Q: The target is divalent cation tolerance protein: MNIIVYTTCPNEEVARTISHKVVTERLAACVHRHQAGTSVYEWEGRVEEDSEILLMIKTKEKLYEPLEAAILEAHPYDVPEIIAVSIDNGLAAYLRWIDHLD

The starting antibody Fv is: VH: QVQLVQSGAEVKKPGASVKVSCKASGYTFILYSISWVRQAPGQGLEWMGVIKLFGRTKYAQKLQGRVTMTTDTSTSTAYMELRSLRSDDTAVYYCARTIAVAADVWGQGTTVTVSS VL: DIQMTQSPSSLSASVGDRVTITCRASEDIRYLLSWYQQKPGKAPKLLIYAASHLHTGVPSRFSGSGSGTDFTLTISSLQPEDFATYYCQQGSSPSTFGQGTKLEIK

A: The structures and binding outcomes here are all computed, and none is measured.

Q: Numbering sequentially along each chain, would binding suffer with L:leucine 32 to arginine?

A: No, it is predicted to hold steady. Leucine only grazes target Ala69, whereas arginine forms a salt bridge with target Glu68. However, H:Ser33 stops packing against target Glu73, perhaps offsetting the gain. The starting design remains the parent.

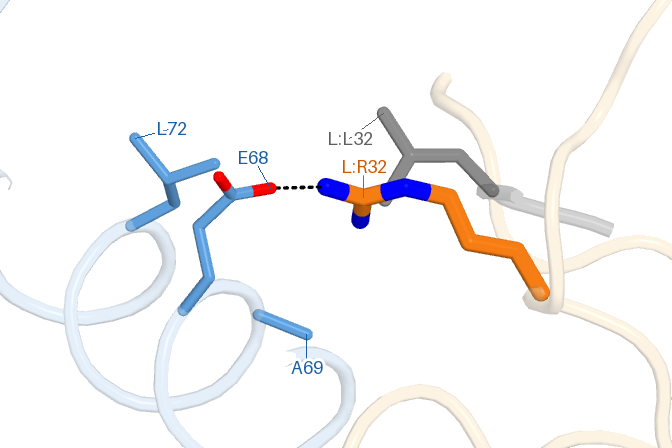
L:leucine 32 to arginine near target Glu68, Ala69 and Leu72, with the old side chain gray, the new orange and target residues blue. Throughout, dashed lines are the polar contacts of just the one model drawn; the text goes by what most predictions agree on, which may be fewer bonds.

Q: Is H:tyrosine 32 to leucine expected to enhance or reduce affinity?

A: It is expected to reduce it sharply. Tyrosine lies against target Glu25, and the variant has no reliable pose. A flat ring may cover that side chain better than branched leucine can.

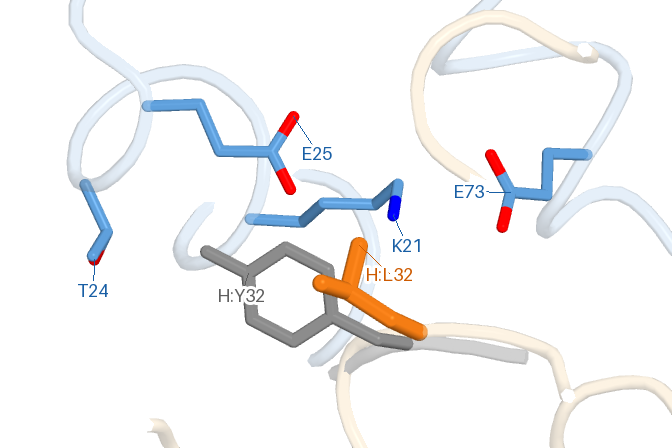
H:tyrosine 32 to leucine near target Lys21, Thr24 and Glu25.

Q: With H:leucine 31 to glutamate, H:arginine 56 to valine and H:alanine 100 to arginine, is binding tightened or loosened?

A: Loosened, by prediction. In the parent, H:Leu31 contacts target Thr17, His20 and Lys21, while H:Arg56 and H:Ala100 meet target Pro76 and Pro66, respectively. New charges may disrupt this packing, but the variant's placement is uncertain and no mutation is isolated.

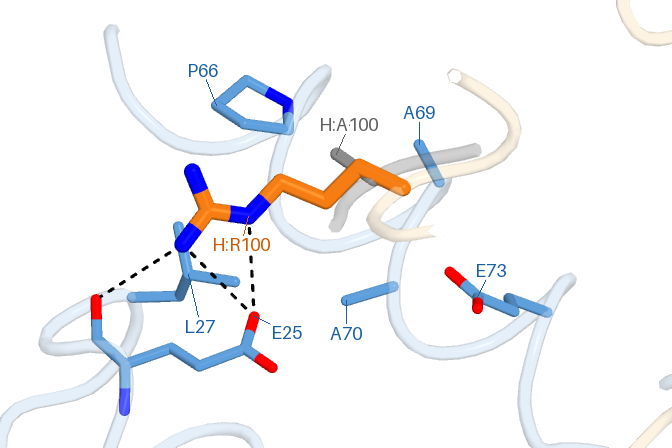
H:alanine 100 to arginine near target Pro66, Ala69 and Ala70.

Q: Do H:lysine 58 to histidine, L:tyrosine 31 to glutamate and L:tyrosine 49 to isoleucine do anything to binding?

A: Not really, they are predicted to be neutral together, so the parent stays. L:Glu31 gives up tyrosine's contacts with target Glu68 and puts a like charge beside target Glu65. The light chain also loses contact with target Pro66, while H:Leu53 replaces H:Ser33 against target Glu73. The contacts don't explain this tolerance.

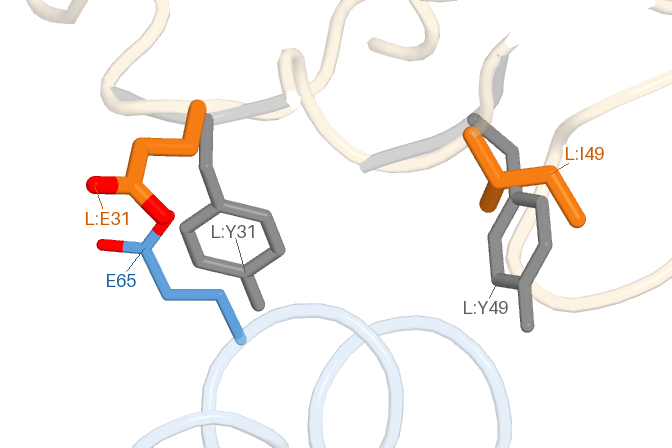
L:tyrosine 31 to glutamate and L:tyrosine 49 to isoleucine with target Glu65, the parent overlaid on the new pose.

Q: Would binding suffer with H:phenylalanine 54 to methionine, L:tyrosine 31 to tryptophan and L:tyrosine 49 to histidine?

A: Yes, the predicted loss is large, and no dependable pose emerges. The mutations remove the H:Phe54 ring from target Glu13, Val14 and Thr17, and replace L:Tyr31, which hydrogen-bonds to target Glu65 and Glu68. Their individual costs are unknown.

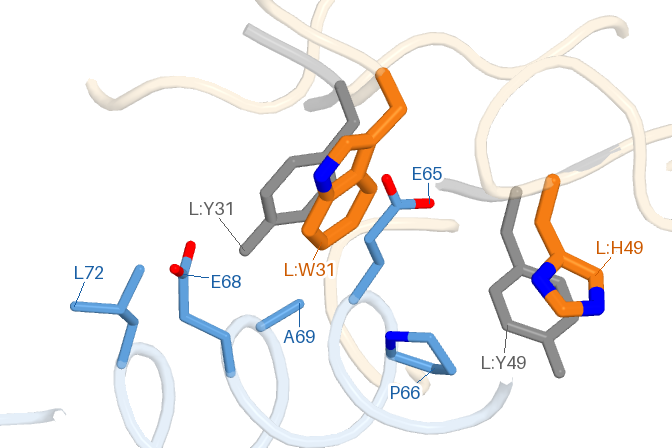
L:tyrosine 31 to tryptophan and L:tyrosine 49 to histidine near target Glu65, Pro66 and Glu68.

Q: Should H:threonine 98 to leucine enhance or reduce affinity?

A: It is expected to enhance it, and this variant becomes the parent. Threonine's hydrogen bond to target Glu73 gives way to a glancing touch. That bond seems dispensable, though the contacts don't account for the gain.

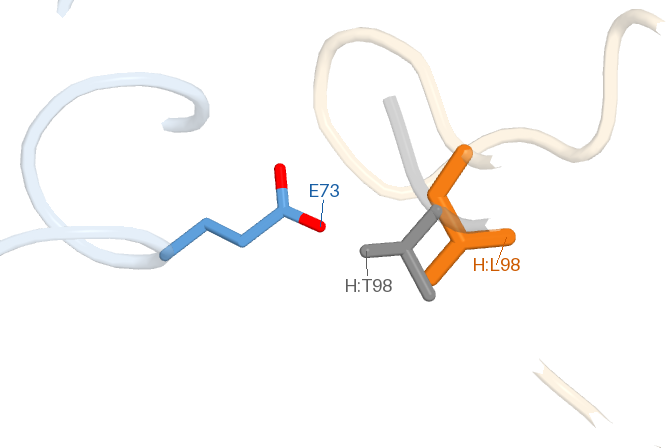
H:threonine 98 to leucine beside target Glu73.

Q: Does H:arginine 56 to lysine tighten or loosen binding?

A: Seemingly neither in the prediction, so arginine stays. Its hydrogen bond to the backbone of target His75 is replaced by faint contact with target Pro76 and Asp78. Another long, positive side chain may suffice here.

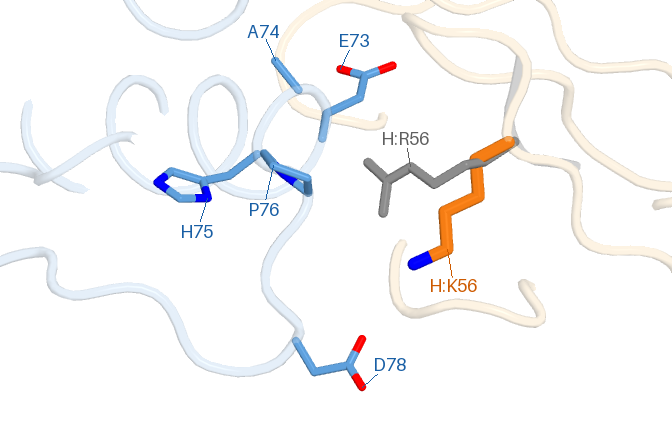
H:arginine 56 to lysine near target His75, Pro76 and Asp78.

Q: Do H:leucine 31 to glycine, H:tyrosine 32 to serine and H:leucine 53 to serine affect binding at all?

A: Yes, they greatly weaken predicted binding. The original side chains cover target Thr17, His20, Lys21, Glu25 and Ala74, and the variant cannot be placed reliably. Such small replacements probably leave too little nonpolar surface for packing.

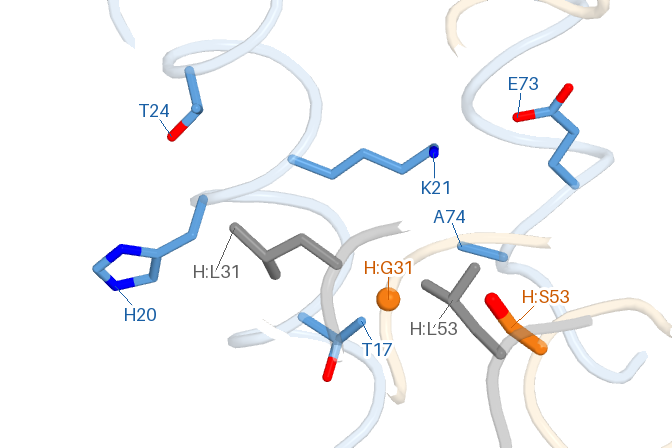
H:leucine 31 to glycine and H:leucine 53 to serine near target Thr17, His20, Lys21 and Ala74.

Q: If H:isoleucine 99 to tyrosine were introduced, would binding suffer?

A: No, predicted binding actually improves, making this the parent. Isoleucine only brushes target Glu25; tyrosine packs against target Glu25 and Leu27 and hydrogen-bonds to the former's backbone. H:Leu98 also settles against target Glu73. The ring's longer reach plausibly helps.

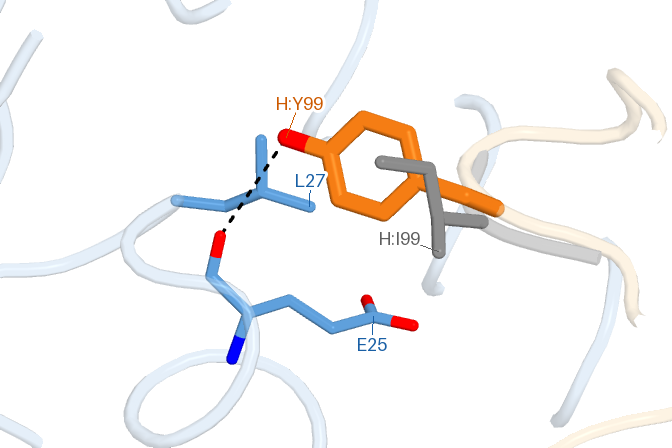
H:isoleucine 99 to tyrosine beside target Glu25 and Leu27.

Q: Is H:serine 33 to tyrosine affinity-enhancing or affinity-reducing?

A: It is expected to be strongly reducing. Serine nestles against target Glu73 and hydrogen-bonds to it, while tyrosine yields no trustworthy pose. There is probably no room for a ring.

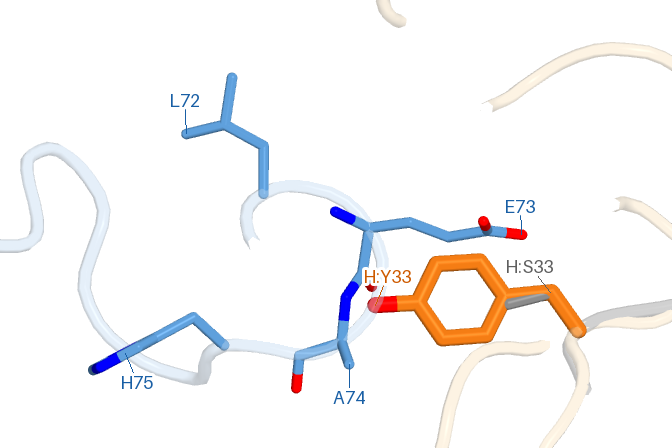
H:serine 33 to tyrosine, overlaid on the parent's pose, near target Glu73 and Ala74.

Q: With H:arginine 56 to glutamine, H:tyrosine 99 to threonine and L:tyrosine 31 to tryptophan, is binding tighter or looser?

A: Much looser, as modelled. H:Gln56 loses arginine's hydrogen bonds to the target backbone at Glu73 and Ala74. H:Thr99 still meets target Glu25 but loses its backbone bond and the reach to target Leu27. L:Trp31 contacts target Glu65 and Ala69 but no longer Glu68. Any of these losses could contribute.

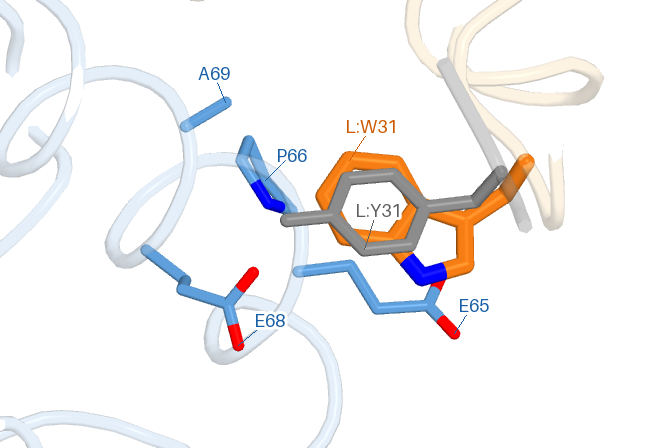
L:tyrosine 31 to tryptophan near target Glu65, Glu68 and Ala69.

Q: Does L:glycine 91 to serine do anything to binding?

A: Not really, it is computed to be neutral, leaving the parent unchanged. Neither residue touches the target consistently. Elsewhere, H:Arg56 gains packing with target Pro76 as H:Leu98 loses it with target Glu73.

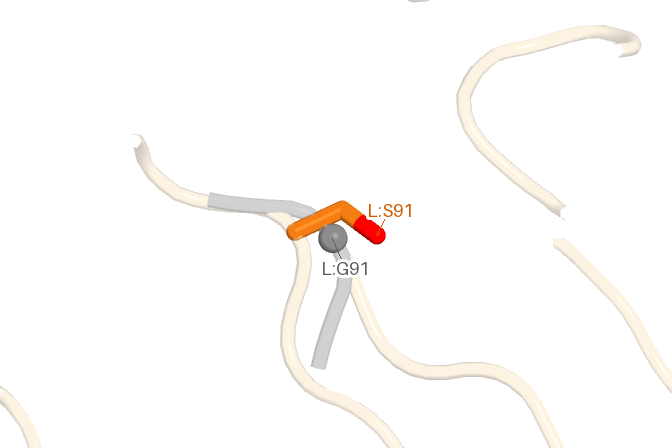
A close-up of L:glycine 91 to serine.

Q: Would binding suffer with H:lysine 58 to asparagine, H:valine 101 to lysine and L:glycine 91 to serine?

A: No, it is predicted to improve, and all three enter the parent. H:Lys101 keeps valine's contacts with target Ala69 and Glu73 and adds Leu72, although H:Tyr99 loses its backbone hydrogen bond. The other two make no lasting target contact. Lysine's length and charge may suit this acidic helix, but its effect is not isolated.

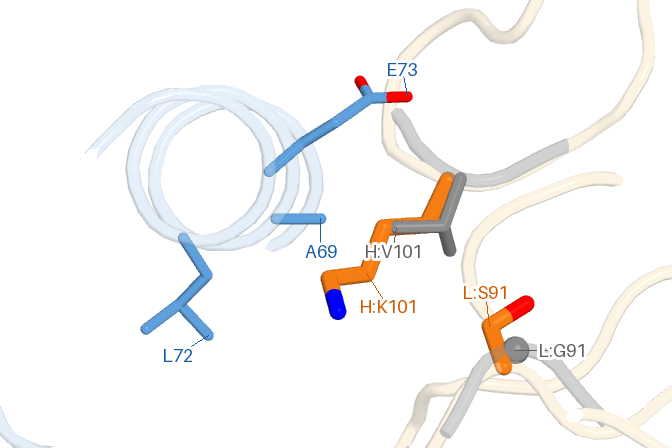
H:valine 101 to lysine and L:glycine 91 to serine with target Ala69, Leu72 and Glu73.

Q: Is H:leucine 53 to arginine expected to raise or lower affinity?

A: It is expected to lower it greatly. Leucine rests on target Ala74, and arginine leaves the pose unresolved. This small nonpolar patch probably cannot accommodate a long, charged side chain.

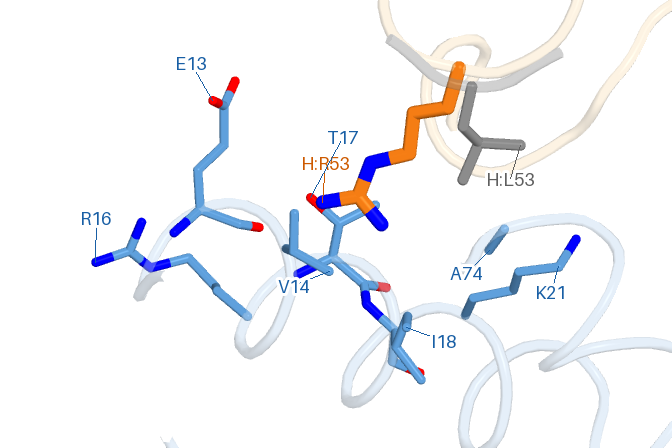
H:leucine 53 to arginine, overlaid on the parent's pose, near target Thr17, Lys21 and Ala74.

Q: Do H:tyrosine 32 to phenylalanine, H:leucine 98 to proline and H:lysine 101 to asparagine tighten or loosen binding?

A: They loosen it greatly in the prediction. H:Phe32 and H:Pro98 preserve their packing, but H:Asn101 trades target Leu72 and Glu73 for a bond to the target's Ala69 backbone. L:Tyr31 loses its own bond there, and H:Tyr99 leaves target Leu27. Proline might also distort the loop.

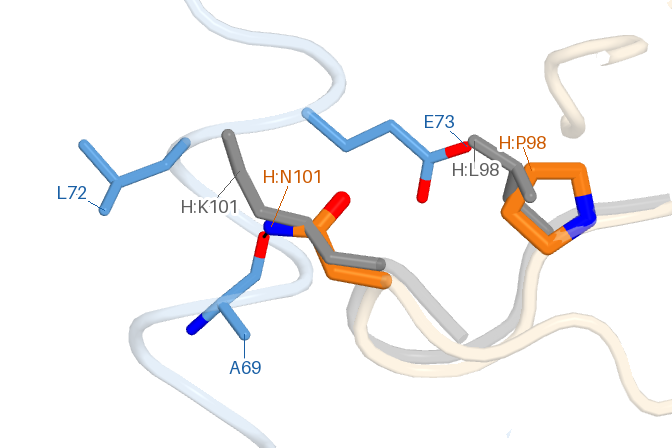
H:lysine 101 to asparagine and H:leucine 98 to proline near target Ala69, Leu72 and Glu73.

Q: Do H:isoleucine 30 to threonine, H:alanine 103 to glycine and L:proline 94 to serine change binding at all?

A: Not really, the prediction is neutral and the parent stays. H:Thr30 only skims target Thr17, as isoleucine does, and the other positions lack consistent contact, so there is probably little to lose.

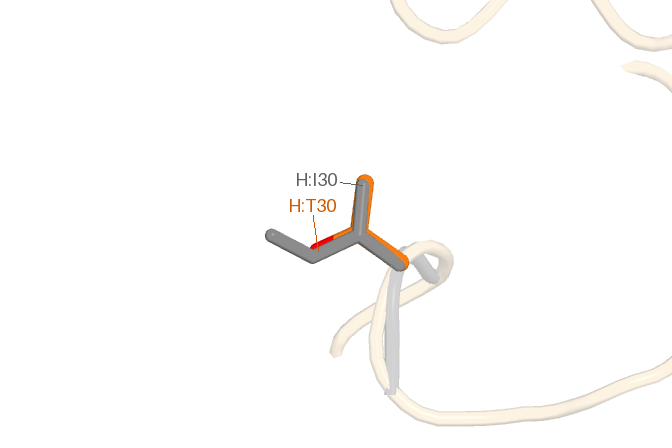
A close-up of H:isoleucine 30 to threonine.

Q: Would binding suffer with H:tyrosine 32 to phenylalanine, H:leucine 98 to isoleucine and L:tyrosine 49 to phenylalanine?

A: Yes, it is predicted to suffer. The replacements still meet target Glu25, Glu73 and Pro66, respectively, but H:Tyr99 again loses target Leu27. That shift may matter, though it cannot be assigned to one mutation.

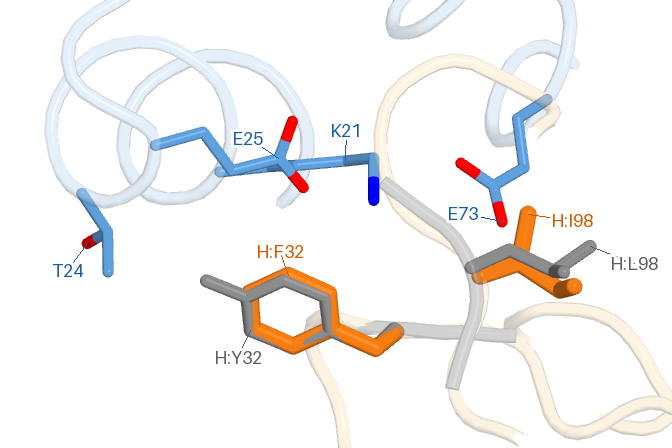
H:tyrosine 32 to phenylalanine and H:leucine 98 to isoleucine near target Glu25 and Glu73.

Q: Which design comes out best?

A: The one carrying H:Asn58, H:Leu98, H:Tyr99, H:Lys101 and L:Ser91, predicted to bind far better than the start: VH: QVQLVQSGAEVKKPGASVKVSCKASGYTFILYSISWVRQAPGQGLEWMGVIKLFGRTNYAQKLQGRVTMTTDTSTSTAYMELRSLRSDDTAVYYCARLYAKAADVWGQGTTVTVSS VL: DIQMTQSPSSLSASVGDRVTITCRASEDIRYLLSWYQQKPGKAPKLLIYAASHLHTGVPSRFSGSGSGTDFTLTISSLQPEDFATYYCQQSSSPSTFGQGTKLEIK

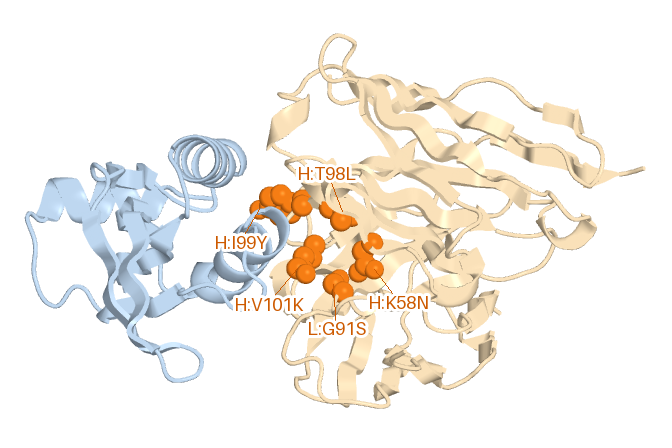
The final complex, with the target pale blue, the binder pale orange and mutated side chains as orange spheres.

Q: What does this target want from a binder?

A: The predictions favor nonpolar and aromatic packing along its helices: H:Leu31 on target His20 and Lys21, H:Tyr32 on target Glu25, H:Leu53 on target Ala74, and H:Phe54 on target Glu13, Val14 and Thr17. The clearest gains come from leucine at H:98, beside target Glu73, and tyrosine at H:99, reaching target Leu27. Long, positive H:Lys101 may help too. L:Arg30 and L:Tyr31 offer polar partners to target Glu68, although that tyrosine seems replaceable.

The predictions disfavor bulk at H:Ser33, arginine at H:53, losing the ring at H:32, and shrinking several packing residues together. Even conservative swaps can cost predicted affinity in combination, and an added salt bridge need not raise it.